# Fitting a nanobody to the Tyr86 face of interleukin-17B

## The site and its chemical problem

The target was interleukin-17B from Acipenseroidei, the sturgeons and paddlefishes. The face in question mixes chemistries at close quarters. Val83, Pro84 and Ile126 offer greasy surface, and Tyr86 offers both an aromatic ring and a hydroxyl. Glu60 carries negative charge, Arg78 carries positive charge, and strands and loops present backbone groups that need polar partners. A binder has to cover the greasy part without stranding the charged and polar parts.

Target: MEDYEKSINDMVMQLQNNSALSGSKCEIDLRLWMSNRRSLSPWSYRVNRDETRIPTDIPEAHCLCSGCINPFTMQEDRTMTSVPIYTKIPVKRQFCDGPKQRRRKKKCNRKYRTAMENIAIGCTCIF

The binder was a nanobody, numbered sequentially along the chain shown.

Starting binder: QVQLQESGGGLVQPGGSLRLSCAASGTSSSLLDAGWYRQAPGKERELVASIFIDGRTHYAESVEGRFTISRDNVKNTLYLQMNSLKPEDTAMYYCRDFETLSWGQGTQVTVSS

Backbone model:
Amino acid sequence: MEDYEKSINDMVMQLQNNSALSGSKCEIDLRLWMSNRRSLSPWSYRVNRDETRIPTDIPEAHCLCSGCINPFTMQEDRTMTSVPIYTKIPVKRQFCDGPKQRRRKKKCNRKYRTAMENIAIGCTCIF
Amino acid sequence: QVQLQESGGGLVQPGGSLRLSCAASGTSSSLLDAGWYRQAPGKERELVASIFIDGRTHYAESVEGRFTISRDNVKNTLYLQMNSLKPEDTAMYYCRDFETLSWGQGTQVTVSS
Repeated sequence: MEDYEKSINDMVMQLQNNSALSGSKCEIDLRLWMSNRRSLSPWSYRVNRDETRIPTDIPEAHCLCSGCINPFTMQEDRTMTSVPIYTKIPVKRQFCDGPKQRRRKKKCNRKYRTAMENIAIGCTCIF
Repeated sequence: QVQLQESGGGLVQPGGSLRLSCAASGTSSSLLDAGWYRQAPGKERELVASIFIDGRTHYAESVEGRFTISRDNVKNTLYLQMNSLKPEDTAMYYCRDFETLSWGQGTQVTVSS
């Protein structure tokens, strides 16, 4: 078992137990020392769940605003735009082996291959 | 280098519909993270709708429920379906690719009673 997979699963467990990480409003929360809530392009986390992937659950950032927060009014300004920042992470992806030798078969053989998946890690503000 | 070309604008009566298109061309166009903006005379260009690589969409409150952003990955084209148009929707509409930060030339939408 990879230390990487355990680390992701621990983050998912923390997300599920901490509602401050999963908030939904377009606002800055200065009471929190977490960068996702103190950003002018704030984001929350959700669980990206995919049963065909190892790990099944991955934390993923979701931008809370369409625009960005104006730091003087503390309100959303849509002359600016919040956009996700992505990283590619290695995952194991389930696939079916081809049907050519199992034309009479009842189900395919499941196999795994390494794939790279884009996952949002935060949001940035563009003007 | 990406070039974006909007089309589908025009004159329409209130309550009417238009569908805007933005075709991307060039060396590395994807429109995976992209949006539509509008600029009315004398105002700043502002975000109307955005779509992201995972299919999520965001809309300005003034257009939510009336406009729908979508993407055709085969044609490399971004769309904005505009329904129940109002005079305040009158503006030059621009598409933007968020990866390259490229703008289109714009297409005029005029809604007049």

In the starting model, binder framework residues lined one side of the site: Tyr37 hydrogen-bonded to target Thr81, Glu46 formed a salt bridge with target Arg78, and Leu47 packed against target Ser66 and Thr81. The three CDR loops covered the rest. Every structure here was a computer prediction, and every statement about binding was inferred from such predictions, with nothing measured at the bench.

Each design below was compared with the baseline, meaning the best design up to that point.

## p.Asp33Ile, p.Phe52Gly and p.His58Tyr

Here's my read on p.Asp33Ile with p.Phe52Gly and p.His58Tyr: probably a large loss in affinity, so the baseline stayed. In it, CDR1 Asp33 hydrogen-bonded to target Tyr86, CDR2 Phe52 packed on Val83 and Pro84, and CDR2 His58 lightly touched Cys63, Cys65 and Ser66. The new model was too uncertain to show replacement contacts. Glycine has no side chain to cover a greasy patch, which may have contributed, but three edits came together and none can be blamed alone.

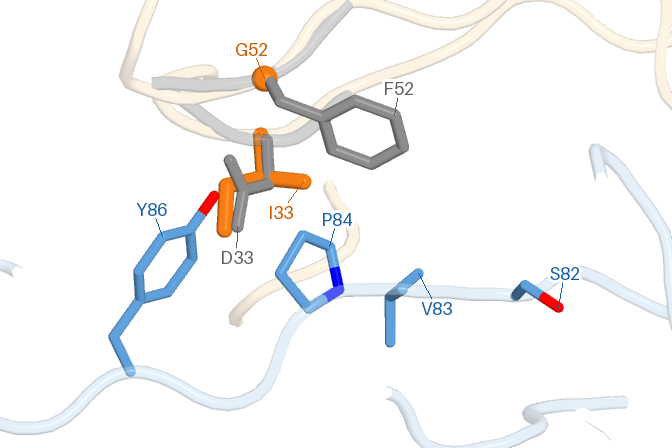
p.Phe52Gly and p.Asp33Ile laid onto the starting pose near target Ser82, Val83, Pro84 and Tyr86, with old side chains gray, new ones orange and target residues blue. Here and below, any dashes link polar atoms that lie close in one sampled model; only those that persist from model to model count as bonds in the text.

## p.Phe98Ile

With p.Phe98Ile, binding was predicted to weaken, and the edit was not kept. Phe98 sits in CDR3, where its ring packed on target Thr81, Val83 and Ile126. Isoleucine is also greasy, but the model did not place it reliably. The likely cost was the ring itself, since isoleucine is smaller and not aromatic.

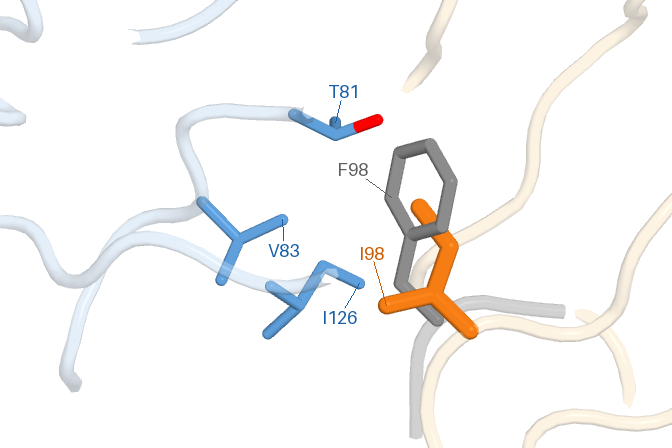
p.Phe98Ile beside target Thr81, Val83 and Ile126.

## p.Asp33Ala

The complex formed by the target and the binder bearing p.Asp33Ala was likely no different from the baseline, which was retained. Asp33 had hydrogen-bonded to and packed against target Tyr86, whereas Ala33 made no lasting contact with the target. Perhaps the hydrogen bond contributed little overall; the contacts alone do not explain why its loss cost so little.

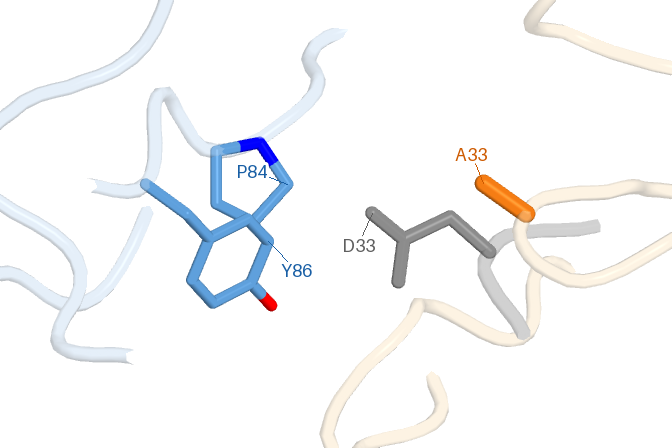
p.Asp33Ala near target Pro84 and Tyr86.

## p.Phe52Ile

Annotation for p.Phe52Ile: strongly affinity-reducing, as predicted. The baseline kept Phe52, the CDR2 residue resting on target Val83 and Pro84. No dependable position emerged for the isoleucine. Greasiness was preserved while aromaticity was lost, so the flat ring was probably part of what suited this patch.

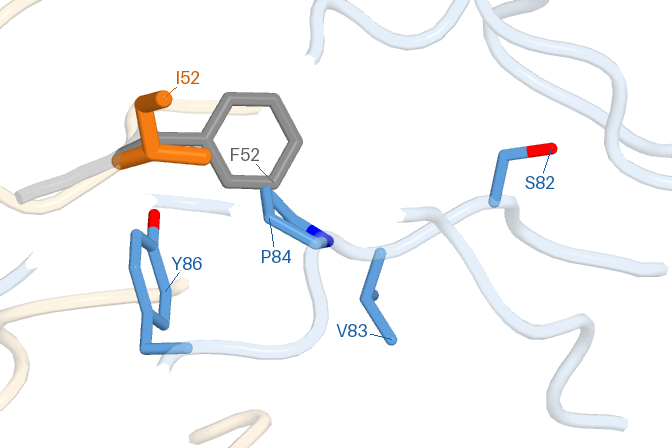
p.Phe52Ile laid onto the baseline pose near target Ser82, Val83, Pro84 and Tyr86.

## p.Arg96Leu

Here's my read on p.Arg96Leu: probably a large loss in affinity, and the baseline went on unchanged. Arg96, in CDR3, used its side chain to hydrogen-bond to the backbone of target Phe127. Leucine cannot make that bond through its side chain, which plausibly left a polar backbone group unsatisfied. The predicted complex was too ill-defined to show what took its place.

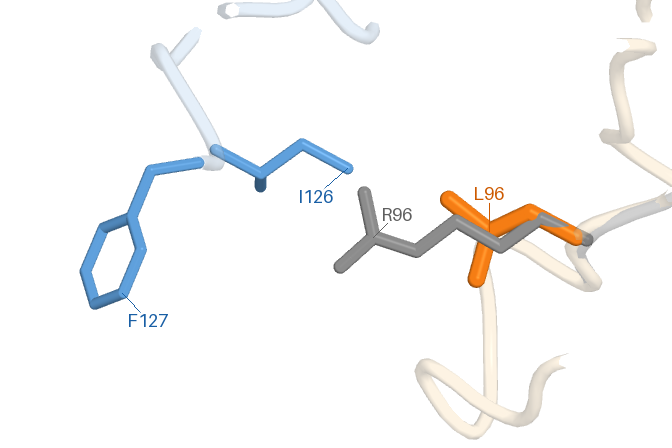
p.Arg96Leu laid onto the baseline pose near target Ile126 and Phe127.

## p.Asp33Trp

With p.Asp33Trp, binding was predicted to weaken sharply, so Asp33 stayed. This was the same CDR1 position where alanine had made little difference. Tryptophan could in principle stack on target Tyr86, but the model settled on no trustworthy arrangement. Its bulk was the probable difficulty, given that the much smaller alanine was tolerated.

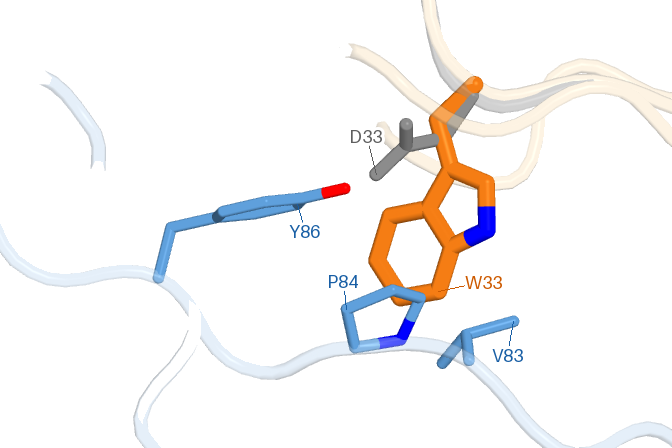
p.Asp33Trp laid onto the baseline pose near target Val83, Pro84 and Tyr86.

## p.Phe52Ala

The complex formed by the target and the binder bearing p.Phe52Ala was likely looser than with the baseline, which again stood. The edit cut the CDR2 side chain that covered target Val83 and Pro84 down to a single methyl group. The new contacts could not be read with confidence. Lost greasy, aromatic surface is the natural inference, though the predicted drop was smaller than with isoleucine, which the contacts do not explain.

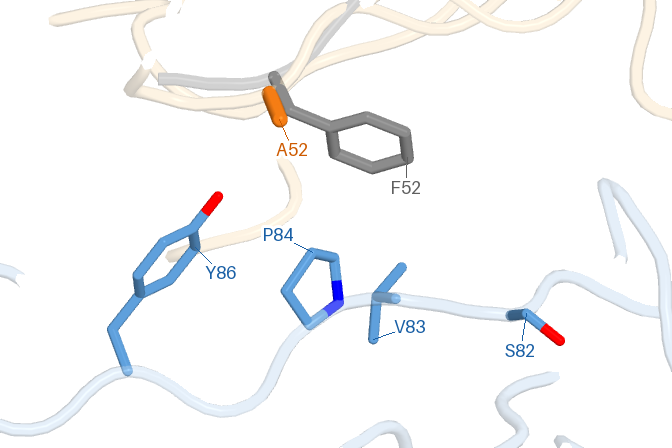
p.Phe52Ala near target Ser82, Val83, Pro84 and Tyr86.

## p.Phe98Trp

Annotation for p.Phe98Trp: strongly affinity-reducing by prediction, and not adopted. This edit kept an aromatic side chain in CDR3 but made it larger. Phe98 had packed on target Thr81, Val83 and Ile126; tryptophan's placement there was unclear. An aromatic ring alone was evidently not enough in the model, and the space may simply have been too small for the larger one.

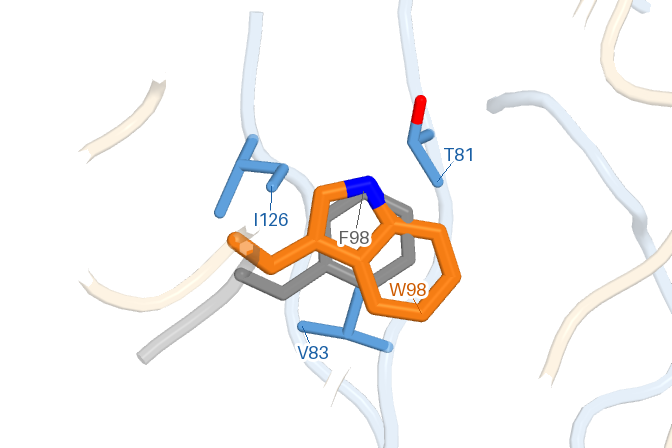
p.Phe98Trp beside target Thr81, Val83 and Ile126.

## p.Ile53Ala

Here's my read on p.Ile53Ala: probably a loss in affinity, leaving the baseline as it was. Ile53 lies in CDR2 and packed on the ring of target Tyr86. Alanine is greasy too, but much shorter, and probably offered that ring too little surface. No alanine contact could be assigned reliably.

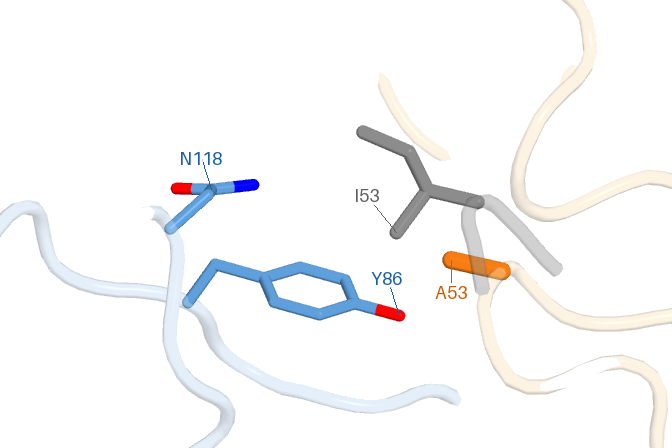
p.Ile53Ala near target Tyr86 and Asn118.

## p.Phe98Asn

With p.Phe98Asn, binding was predicted to weaken by a wide margin, and Phe98 remained. The edit put a polar amide where a greasy ring had met target Thr81, Val83 and Ile126. Asparagine probably paid a price for burying its polar group against valine and isoleucine. Its modelled position was too doubtful to reveal any compensating bond.

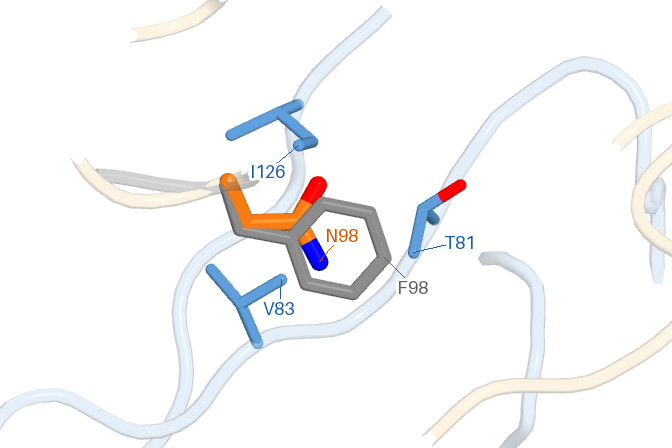
p.Phe98Asn laid onto the baseline pose beside target Thr81, Val83 and Ile126.

## p.Ile53Leu

The complex formed by the target and the binder bearing p.Ile53Leu was likely tighter than with the baseline, so this design became the new baseline. Leu53 still packed on target Tyr86, as Ile53 had. The binder also shifted: His58 gained a hydrogen bond to target Ser66, while the Tyr37 bond to Thr81 and the packing of Glu44 on Thr79 and Glu46 on Arg78 disappeared. Leucine's different branching may have suited Tyr86 better, but this mixed exchange does not clearly explain the gain.

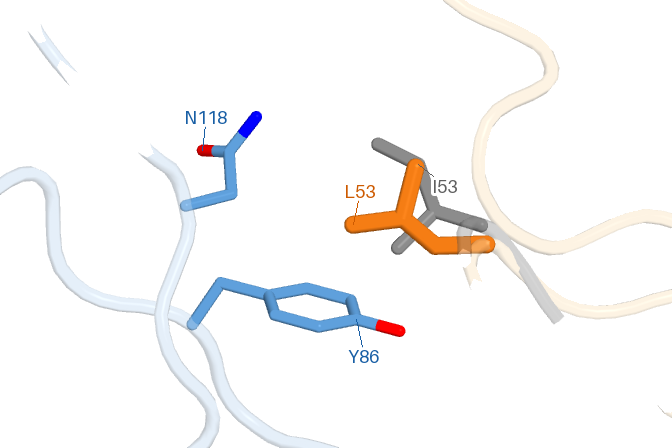
p.Ile53Leu near target Tyr86 and Asn118.

## p.Phe52Val

Annotation for p.Phe52Val: strongly affinity-reducing, as computed. The baseline, now carrying Leu53, was kept. Valine replaced the CDR2 ring on target Val83 and Pro84 with a small, branched greasy group, and its contacts could not be resolved. As with isoleucine, the missing aromatic surface was the likeliest cause.

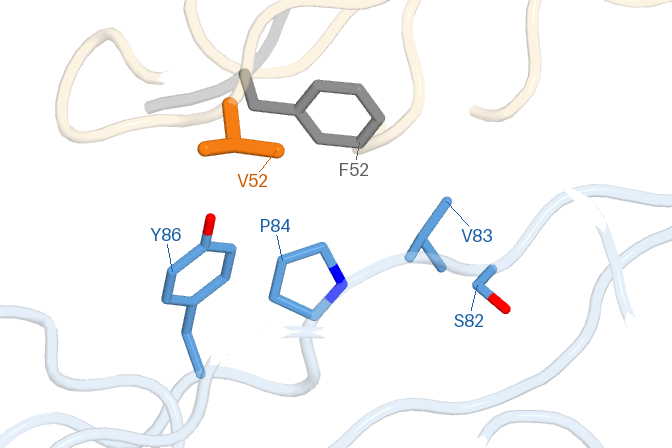
p.Phe52Val near target Ser82, Val83, Pro84 and Tyr86.

## p.Phe98Leu

Here's my read on p.Phe98Leu: probably a large loss in affinity, with no change to the baseline. In the shifted pose, Phe98 packed on target Val83 and Ile126. Leucine kept the greasy character but not the ring, and the model gave it no firm position. Phenylalanine's combination of size and flatness again seemed the better match.

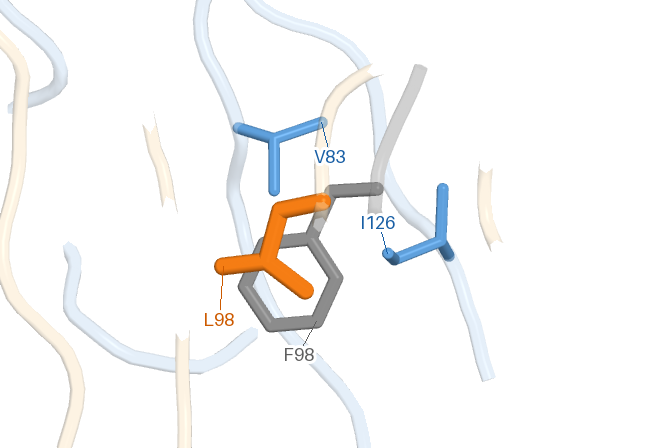
p.Phe98Leu beside target Val83 and Ile126.

## p.Arg56Gln

With p.Arg56Gln, binding was predicted to improve, and the edit was carried forward beside p.Ile53Leu. In CDR2, Arg56 had only grazed target Cys63 and Pro84; Gln56 packed on His62. Elsewhere, Tyr37 bonded to Thr81, Glu44 packed on Thr79, and Glu46 formed a salt bridge with Arg78. In return, His58 lost its bond to Ser66 and Leu101 its packing on Ile126. A neutral, shorter side chain probably fitted better beside His62.

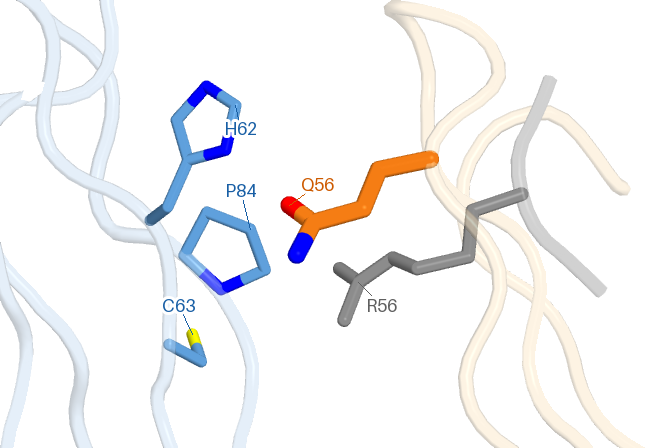
p.Arg56Gln near target His62, Cys63 and Pro84.

## p.Arg96Tyr

The complex formed by the target and the binder bearing p.Arg96Tyr was likely much looser than with the baseline, which kept Arg96. Tyrosine can hydrogen-bond, yet no reliable substitute appeared for arginine's bond to the backbone of target Phe127. Arginine's longer, charged side chain was probably hard to replace here, in keeping with the leucine result.

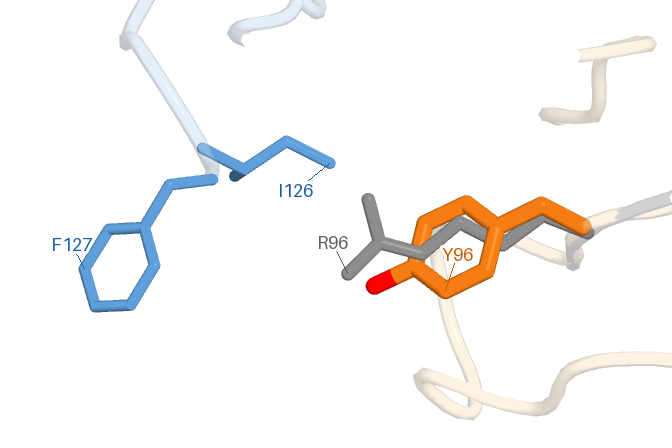
p.Arg96Tyr laid onto the baseline pose near target Ile126 and Phe127.

## p.Ser29Ala, p.Asp54Asn and p.Tyr59Ser

Annotation for p.Ser29Ala with p.Asp54Asn and p.Tyr59Ser: affinity-enhancing, by prediction. All three joined the baseline. In CDR2, Asp54 had sat near target Glu60, negative beside negative; Asn54 hydrogen-bonded to Glu60 instead. Residue 59 kept its backbone hydrogen bond to Ser66, and CDR1 residue 29 made no steady contact before or after. Relief of the charge clash is a reasonable inference, but the edits were not separated, so the credit is shared.

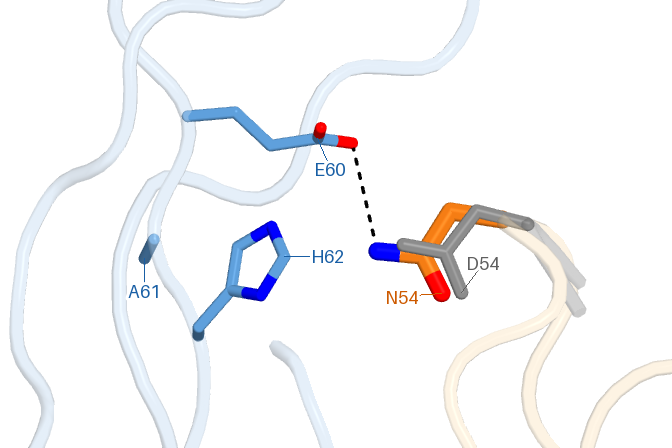
p.Asp54Asn near target Glu60, Ala61 and His62.

## p.Asp33Arg

Here's my read on p.Asp33Arg: probably a large loss in affinity, so Asp33 was retained. Arg33 still packed on target Tyr86 and its side chain hydrogen-bonded to the backbone of Pro84, while the bond to Tyr86 was lost. Those contacts do not explain so large a drop. Size may have counted against it, as with tryptophan.

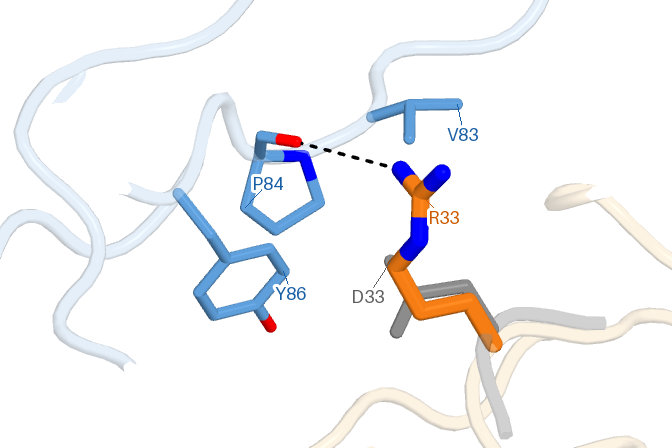
p.Asp33Arg near target Val83, Pro84 and Tyr86.

## The design that came out best

The best design carried p.Ser29Ala, p.Ile53Leu, p.Asp54Asn, p.Arg56Gln and p.Tyr59Ser. It was predicted to bind far better than the starting binder, with moderate confidence in the modelled interface.

Final binder: QVQLQESGGGLVQPGGSLRLSCAASGTSASLLDAGWYRQAPGKERELVASIFLNGQTHSAESVEGRFTISRDNVKNTLYLQMNSLKPEDTAMYYCRDFETLSWGQGTQVTVSS

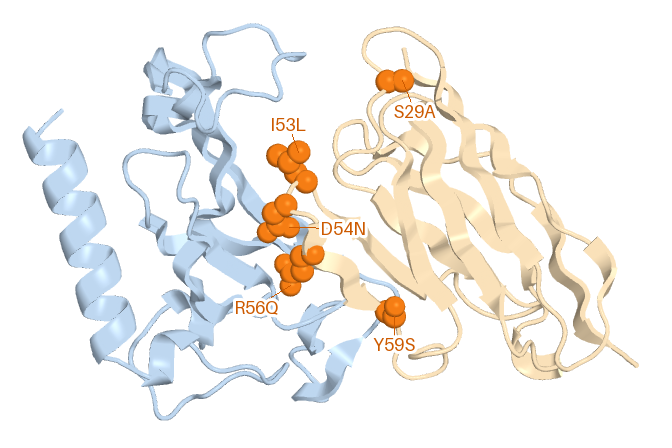
The whole final complex, with the target pale blue, the binder pale orange and the side chains that differ from the start shown as orange spheres.

## What this target wants from a binder

The predictions favor phenylalanine at two binder positions. Phe52 covers target Val83 and Pro84, and Phe98 covers Thr81, Val83 and Ile126. Smaller greasy residues did worse at both, and at 98 so did tryptophan and asparagine. Arg96 is best kept for its bond to the backbone of Phe127, since neither leucine nor tyrosine replaced it.

Against Tyr86, position 53 favors leucine over isoleucine, and alanine is too small. Position 33 tolerates aspartate or alanine, but tryptophan and arginine are best avoided.

Around Glu60 and His62, the predictions favor neutral polar side chains: glutamine at 56 and, with less certainty because it arrived alongside other edits, asparagine at 54. Avoid placing negative charge beside Glu60. The framework contacts, including the salt bridge from Glu46 to Arg78, were never varied, so their importance remains open.